Q: The target is a winged helix-turn-helix transcriptional regulator from Micrococcales.

Target sequence: MPLSAARSSTGGATTASLELPTATLTHTAAVARLGYALSDHTRTRILLALREAPACPSDLAGALGVSRQVMSNQLSCLRGCGLVESVREGRRTWYRLADDSLAPALDQLLTLTLAVDPNCCGPECTCS

Starting binder: GSSPFPREFKKDFRKNIERRERLAKDPKIAEALRRLLEKLDRATTDEEYSAVYLAYLKVIALQ

Predicted structure:
């Protein structure tokens, strides 16, 4: 006979979201955050996959060929940068792009063709 | 009324597949996308949704 009032596997705790300060002083900070996210190949592939439709981390990890731990870390980074958001539904957590403008912006970036100096602007930039 | 996120996600996903199907120049890609739309419309579980999503990513990666 269970007497348990096991807390709390109930997820419905009404934790008020703490308000994070948002800095919209200039749009430079938002663009720089997107640039930081896009500097990593895996994060870029995650954003491009989520541009198509919301997805669960396990599907993203499988599609991109990375471990669940790597995917969890990358999604946490993208969420902290304000680029993705998550929602729990049923047994799964789903991710989507956090802003409706992000998908069209990524569309425009995909039209770029860059001629790069292989000795510059790589993972460890040594320019000047 | 409120829709669960998965139903709303399915609606948005459907719109994106439809757009790509209309714009596809390769008839084989258009047919693959059309079949995925039919599978998505029948999907009622997370697993079925995921299967369509994974197949879709493979189709569009062929561009």
């Amino acid at each position: 006979m269970p007497l348990s009032a096991a807390r709390s596997s109930t997820g419905g705790a009404t934790t008020a979201s703490l308000e994070l300060p948002t800095a919209t002083l200039t749009h430079t900070a938002a663009v720089a955050r997107l640039g930081y996210a896009l500097s990593d190949h895996t994060r870029t592939r995650i954003l491009l996959a989520l541009r198509e439709a919301p997805a669960c981390p396990s599907d993203l990890a499988g599609a991109l060929g990375v471990s669940r731990q790597v995917m969890s870390n990358q999604l946490s980074c993208l969420r902290g940068c304000g680029l993705v958001e998550s929602v729990r539904e049923g047994r799964r957590t789903w991710y989507r792009l956090a802003d409706d403008s992000l998908a069209p912006a990524l569309d425009q970036l995909l039209t770029l063709t860059l001629a790069v100096d292989p000795n510059c602007c790589g993972p460890e930039c040594t320019c000047s | 009324g409120s829709s669960p996120f998965p139903r709303e996600f399915k609606k948005d996903f459907r719109k994106n597949i439809e757009r790509r199907e209309r714009l596809a120049k390769d008839p084989k890609i258009a047919e693959a996308l059309r079949r995925l739309l039919e599978k998505l419309d029948r999907a009622t579980t997370d697993e079925e949704y995921s299967a369509v999503y994974l197949a879709y990513l493979k189709v569009i990666a062929l561009q």

A: Every structure and every change in binding described here is a computed prediction, and none has been measured.

Q: The first trial makes two substitutions in the binder, F9Y and S50K. What do the original residues touch, and what happens?

A: F9, in helix 1, lies against target P54, V87, W94 and R96, while S50, in helix 3, hydrogen bonds to target D59 and R92. The variant ranks far worse than the start, which remains the current lead. No reliable bound arrangement emerges. The added hydroxyl may not fit, or lysine may be repelled by target R92, but the two effects cannot be separated.

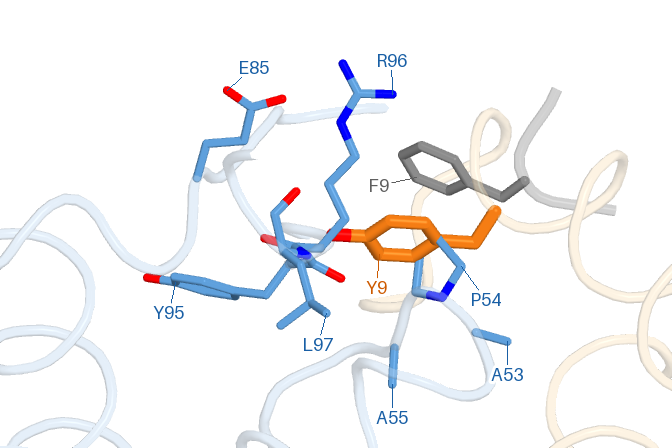
F9Y overlaid on the starting pose near target P54 and R96, with the old side chain gray, the new one orange and target residues blue. Each close-up shows one of several predicted models, with close polar atoms joined by dashes; the text goes by what most predictions agree on, which may be fewer bonds.

Q: What about N16R with L54K?

A: N16, in helix 1, hydrogen bonds to the backbone of target E52, and L54, in helix 3, rests on target D59 and A63. The predicted effect is positive, and both substitutions are carried forward. R16 forms salt bridges with target E52 and D107 and lies against target R51 despite their like charges, while K54 only grazes D59 and A63. The salt bridges plausibly help, though this trial isolates neither substitution.

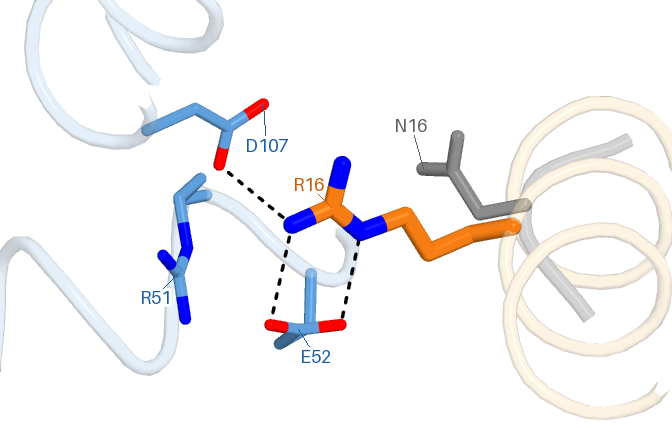
N16R with target R51, E52 and D107.

Q: How does Y49F fare?

A: Y49, in helix 3, hydrogen bonds to the backbone of target P54 and sits against target W94. The variant is a far poorer predicted binder than the current lead and cannot be placed on the target with confidence. Only the hydroxyl is removed, which suggests that its hydrogen bond anchors the binder.

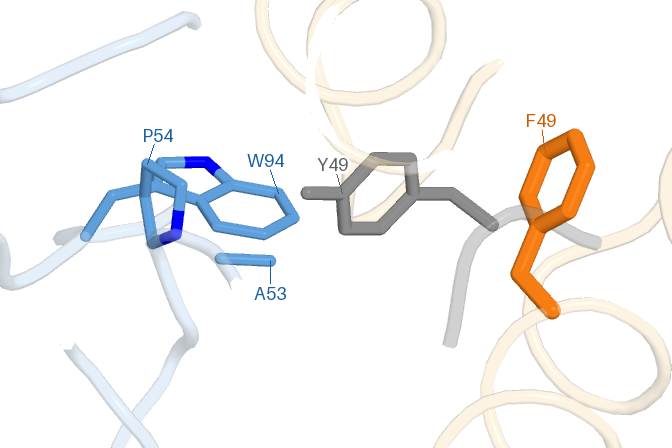
Y49F beside target A53, P54 and W94.

Q: And S50G?

A: This removes the serine side chain that hydrogen bonds to target D59 and R92. The design ranks better and becomes the current lead. G50 hardly meets D59, but binder Y53 gains contact with target A49, and binder K54 with target A63, while a backbone hydrogen bond between binder D46 and target R92 is lost. Glycine usually costs helix stability, but here it may let helix 3 settle closer.

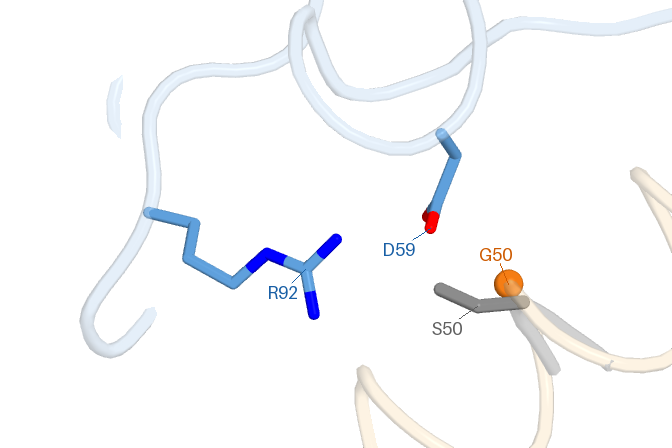
S50G with target D59 and R92.

Q: What comes of F9P together with D46P?

A: In the current lead, F9 touches target P54, W94 and R96, and D46, in helix 3, touches target R92 and W94. The predicted effect is strongly negative, so neither is kept. The complex has no dependable structure. Proline lacks the backbone amide hydrogen and could distort either helix, and position 9 also loses its aromatic ring.

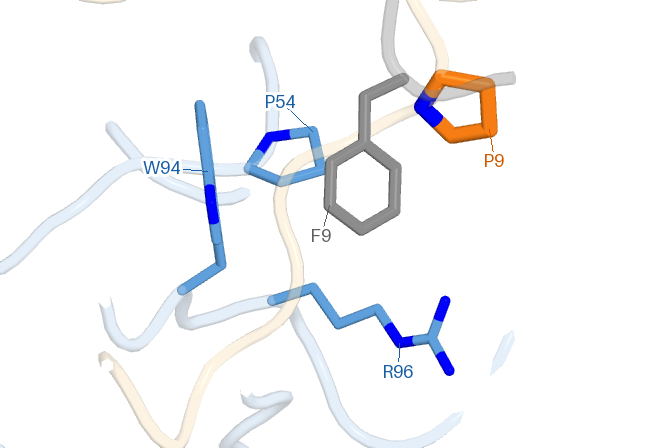
F9P overlaid on the current lead's pose, with target P54, W94 and R96.

Q: What does E47W do?

A: E47, in helix 3, only brushes target R92. The variant ranks far worse than the current lead, with no convincing placement on the target. That faint contact does not explain so large a change, although a negative charge near target R91 and R92 may suit the site better than a bulky ring.

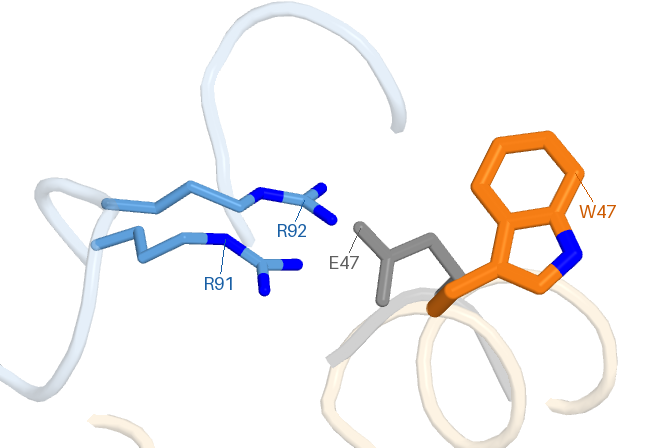
E47W superimposed on the current lead's pose, near target R91 and R92.

Q: How about R20K?

A: R20, in helix 1, forms a salt bridge with target E52 and sits near the positive target R51. Lysine makes a poorer predicted binder, so arginine stays. K20 loses the salt bridge but remains close to R51. Arginine's longer reach and broader charged group probably matter here.

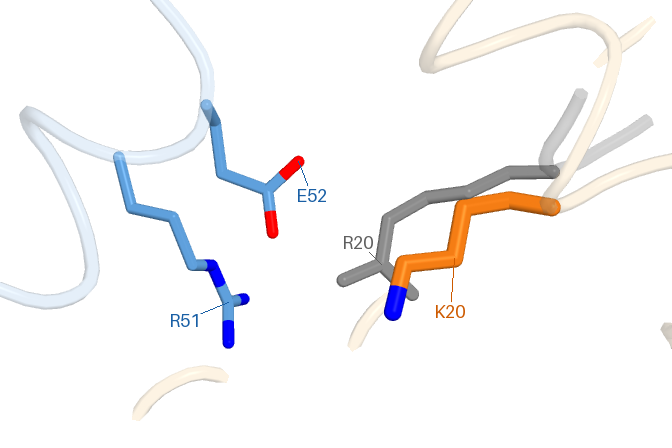
R20K with target R51 and E52.

Q: What happens with P4A and P6D?

A: Both prolines lie in the binder's opening loop, where P6 rests on target E89 and P4 just reaches it. The pair ranks worse than the current lead. A4 has no lasting contact, and D6 puts a negative charge beside E89. Binder F5 picks up E89, but binder F9 loses target R96, D46 loses target W94, and Y49 loses its hydrogen bond. Charge repulsion or a looser loop could be shifting this end of the interface.

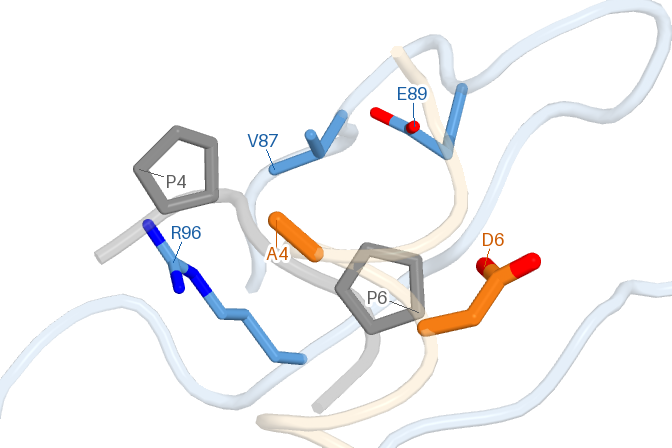
P6D and P4A with target V87, E89 and R96.

Q: What is predicted for F13V?

A: F13, in helix 1, covers target A53. The effect is predicted to be strongly negative, and the substitution is dropped. No trustworthy bound pose is found. Valine is probably too short to cover the alanine, and its branched shape is less suited to a helix.

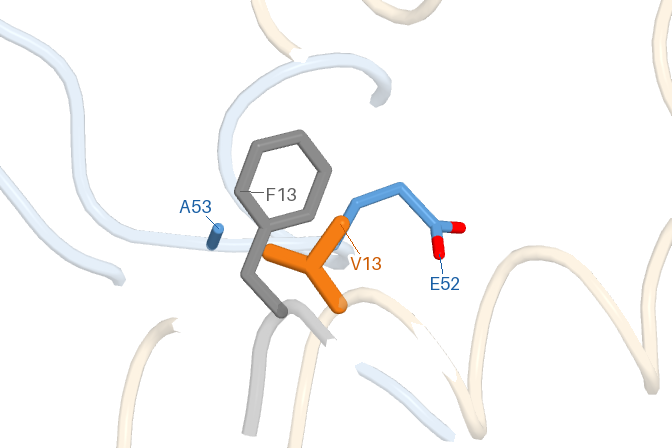
F13V beside target E52 and A53.

Q: And K54L, which restores the starting residue?

A: In the current lead, K54 touches target D59 and A63 and now forms a salt bridge with D59. The reversal ranks worse, so lysine is retained. Leucine lies against target D59, G62 and A63 but cannot pair with the acid, which suggests that the charge at position 54 is useful in its own right.

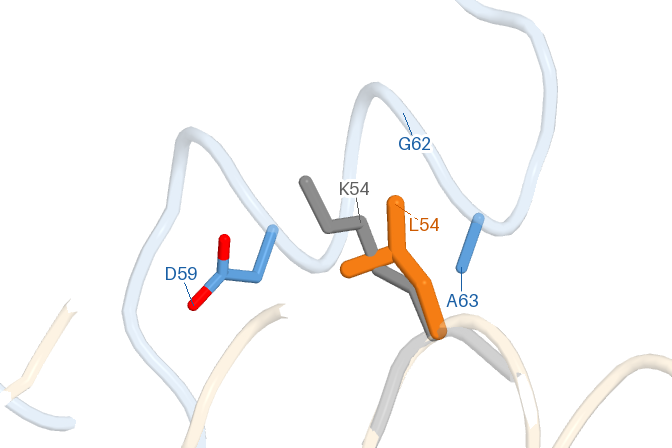
K54L with target D59, G62 and A63.

Q: What follows from S2Q with Y53L?

A: S2, in the opening loop, has no stable target contact. Y53, in helix 3, nestles among target A49, A53, A55 and L60 and hydrogen bonds to the A49 backbone. The result is a far poorer predicted binder than the current lead. Q2 stays unengaged, L53 reaches only A55, and the salt bridges from binder R16 to target D107 and binder K54 to target D59 disappear. Leucine probably underfills this hydrophobic patch, though S2Q is not tested separately.

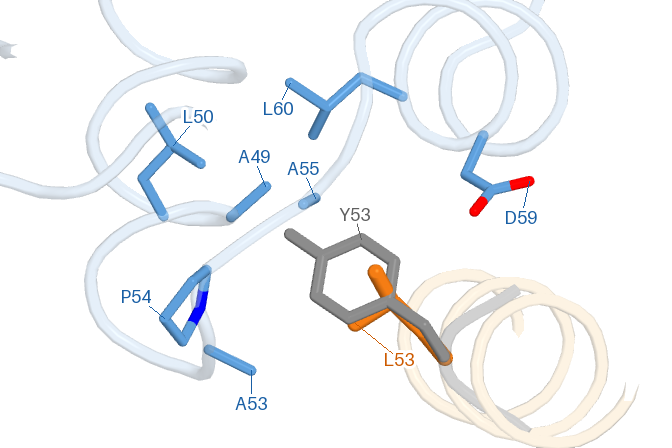
Y53L among target A49, A53, A55 and L60.

Q: How do F5D and D46Y fare?

A: F5, in the opening loop, skims target E89, and D46 lies against target R92 and W94. The ranking is essentially unchanged, and the current lead stands. D5 makes no steady contact, while Y46 keeps R92 and W94 and adds a hydrogen bond to E89. Binder P4 gains target V87, and binder F9 loses target R96. Gains and losses may cancel, or each may matter little.

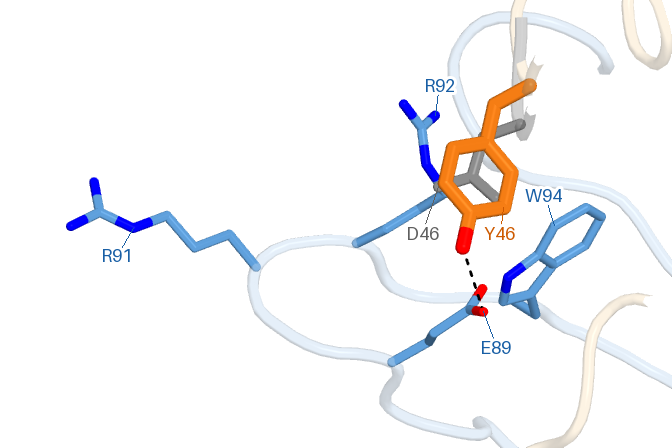
D46Y with target E89, R91, R92 and W94.

Q: What about Y49Q plus L57V?

A: Y49 holds the target P54 backbone and touches target W94, while L57, also in helix 3, meets target A49 and E52. This design ranks far worse and is set aside. Q49 has no steady hold on the target, V57 moves to target A63, and binder Y53 loses its hydrogen bond while gaining target D59. Helix 3 seems to shift, and either substitution could contribute.

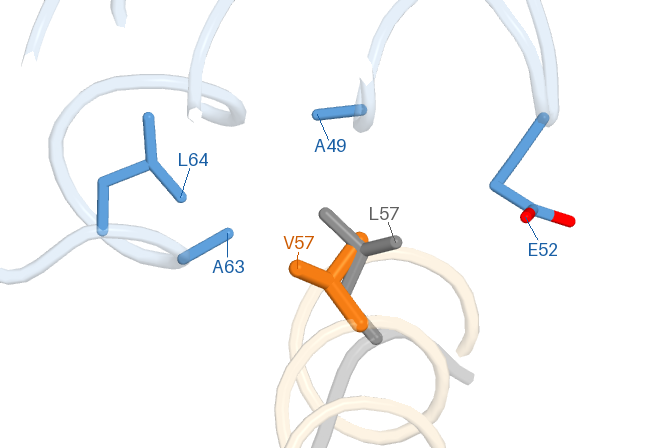
L57V with target A49, E52 and A63.

Q: What does G50R bring?

A: G50 makes only glancing contact with target D59. The predicted effect is strongly negative, so glycine stays. R50 forms a salt bridge with D59 and touches target W94 and the like-charged R92. Meanwhile binder Y49 loses its hydrogen bond, Y53 loses target A49, and L57 loses target E52. A long, positive side chain here probably wedges the helix away, costing more than its salt bridge returns.

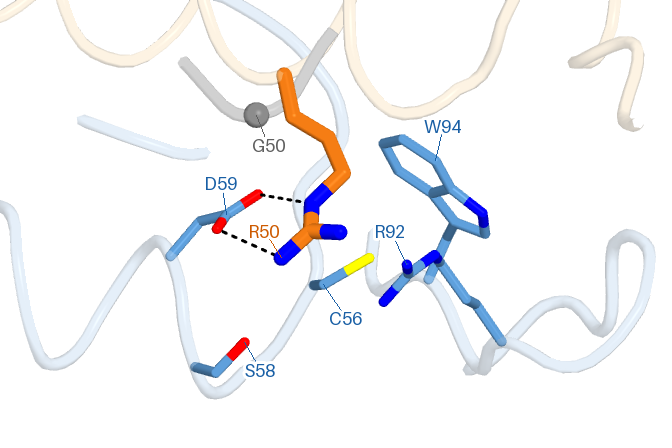
G50R with target D59, R92 and W94.

Q: And S3D combined with Y49W?

A: S3, in the opening loop, has no regular partner, whereas Y49 engages target P54 and W94. The variant is a much poorer predicted binder than the current lead. D3 scarcely reaches target E89, W49 makes no stable contact, and binder D46, Y53 and K54 each lose some packing. Tryptophan likely cannot reproduce tyrosine's fit and hydrogen bond, though S3D may share the blame.

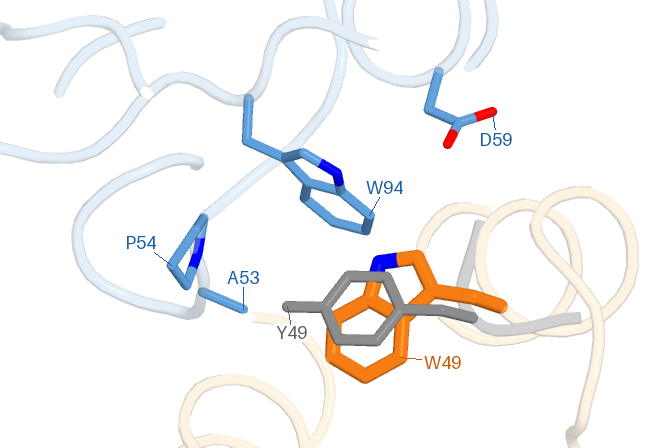
Y49W near target P54, D59 and W94.

Q: How does Y53F turn out?

A: Y53 hydrogen bonds to the backbone of target A49, with its ring against target A49, A53, A55 and L60. Phenylalanine gives a better predicted binder, which becomes the current lead. F53 gives up A49, keeps A53, A55 and L60, and adds target D59. Together with the leucine variant, this suggests that the ring is what counts, and that the hydroxyl's bond may not repay the cost of taking it out of water.

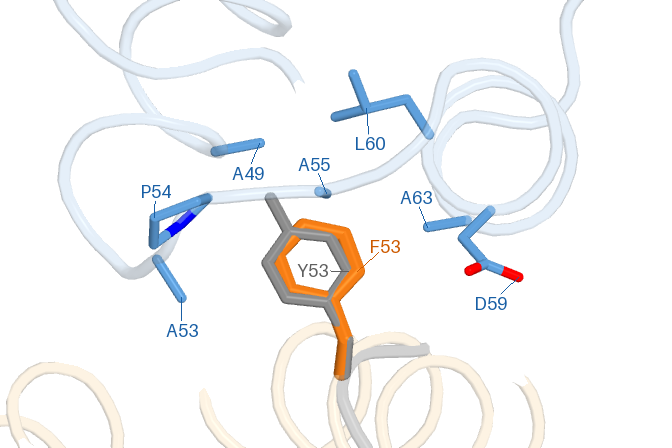
Y53F among target A49, A53, A55, D59 and L60.

Q: What happens with Y49V?

A: Y49 now rests on target P54 and W94, still hydrogen bonded to the P54 backbone. Valine ranks far worse, leaving the current lead in place. V49 has no persistent contact, binder F9 loses target V87 and R96, and binder F53 loses target D59, although binder L57 gains target A63. As with the other replacements here, the site appears to need tyrosine's ring and hydroxyl together.

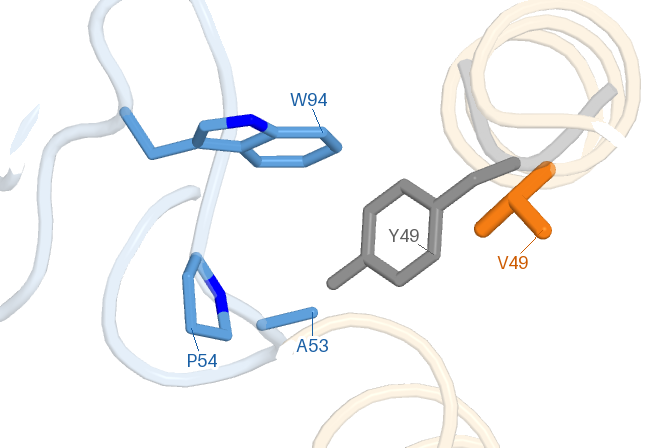
Y49V beside target A53, P54 and W94.

Q: What about D12Y with A43V?

A: Neither D12, in helix 1, nor A43, in a loop, touches the target steadily. The predicted effect is positive, and both join the current lead. Y12 hydrogen bonds to the backbone of target R51 and lies along target R51, E52 and A53. V43 stays off the interface, and binder P6 loses a contact with target W94. The added surface at Y12 is a plausible reason, but a contribution from V43 cannot be excluded.

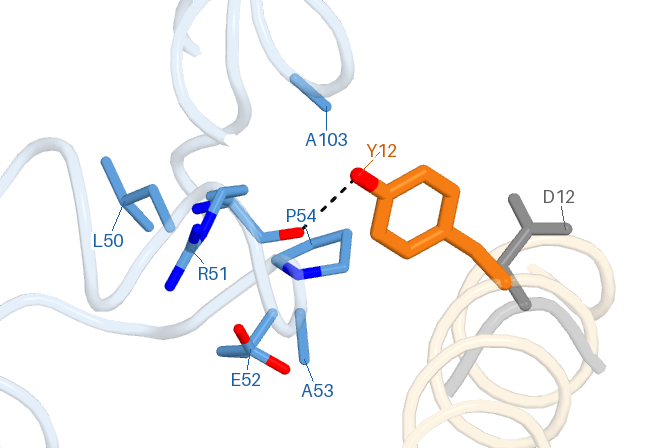
D12Y with target R51, E52 and A53.

Q: Which design is best overall?

A: It is the current lead, carrying D12Y, N16R, A43V, S50G, Y53F and L54K. It ranks far better than the start, and its interface is predicted with confidence.

Final binder: GSSPFPREFKKYFRKRIERRERLAKDPKIAEALRRLLEKLDRVTTDEEYGAVFKAYLKVIALQ

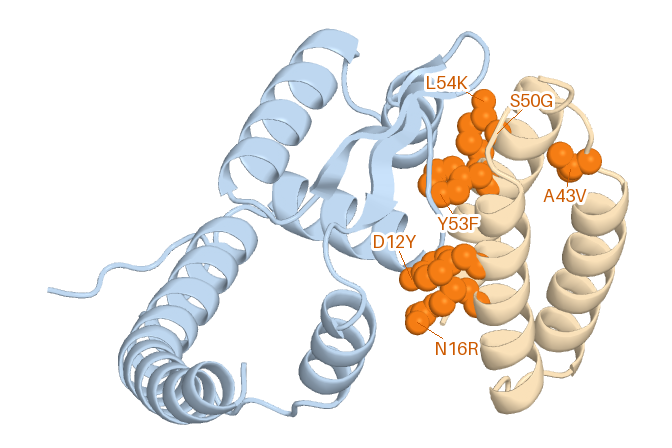
The whole final complex, with the target pale blue, the binder pale orange and side chains that differ from the start as orange spheres.

Q: What does this target want from a binder?

A: The predictions favor aromatic side chains around the target's A53 to A55 loop and nearby W94. On the binder, that means tyrosine at 49 to bond with the target P54 backbone, and phenylalanine at 13 and 53. F9 and Y12 extend this surface, though neither is tested alone. Glycine is the preferred residue tried at 50, apparently because it leaves room.

Around that core, they favor matched charges: binder R16 and R20 with target E52, R16 also with target D107, and binder K54 with target D59. In the final model, binder E8 pairs with target R96, D46 with target R91 and R92, and E47 with R91, while binder Y56, L57 and I60 gather around target E52.

They disfavor replacing binder Y49, swapping the rings at 13 or 53 for smaller aliphatic groups, a long positive side chain at 50, lysine at 20 and tryptophan at 47. Paired substitutions also caution against prolines in the contact helices and an acid facing target E89. A new polar contact seems worthwhile only when the aromatic core stays seated.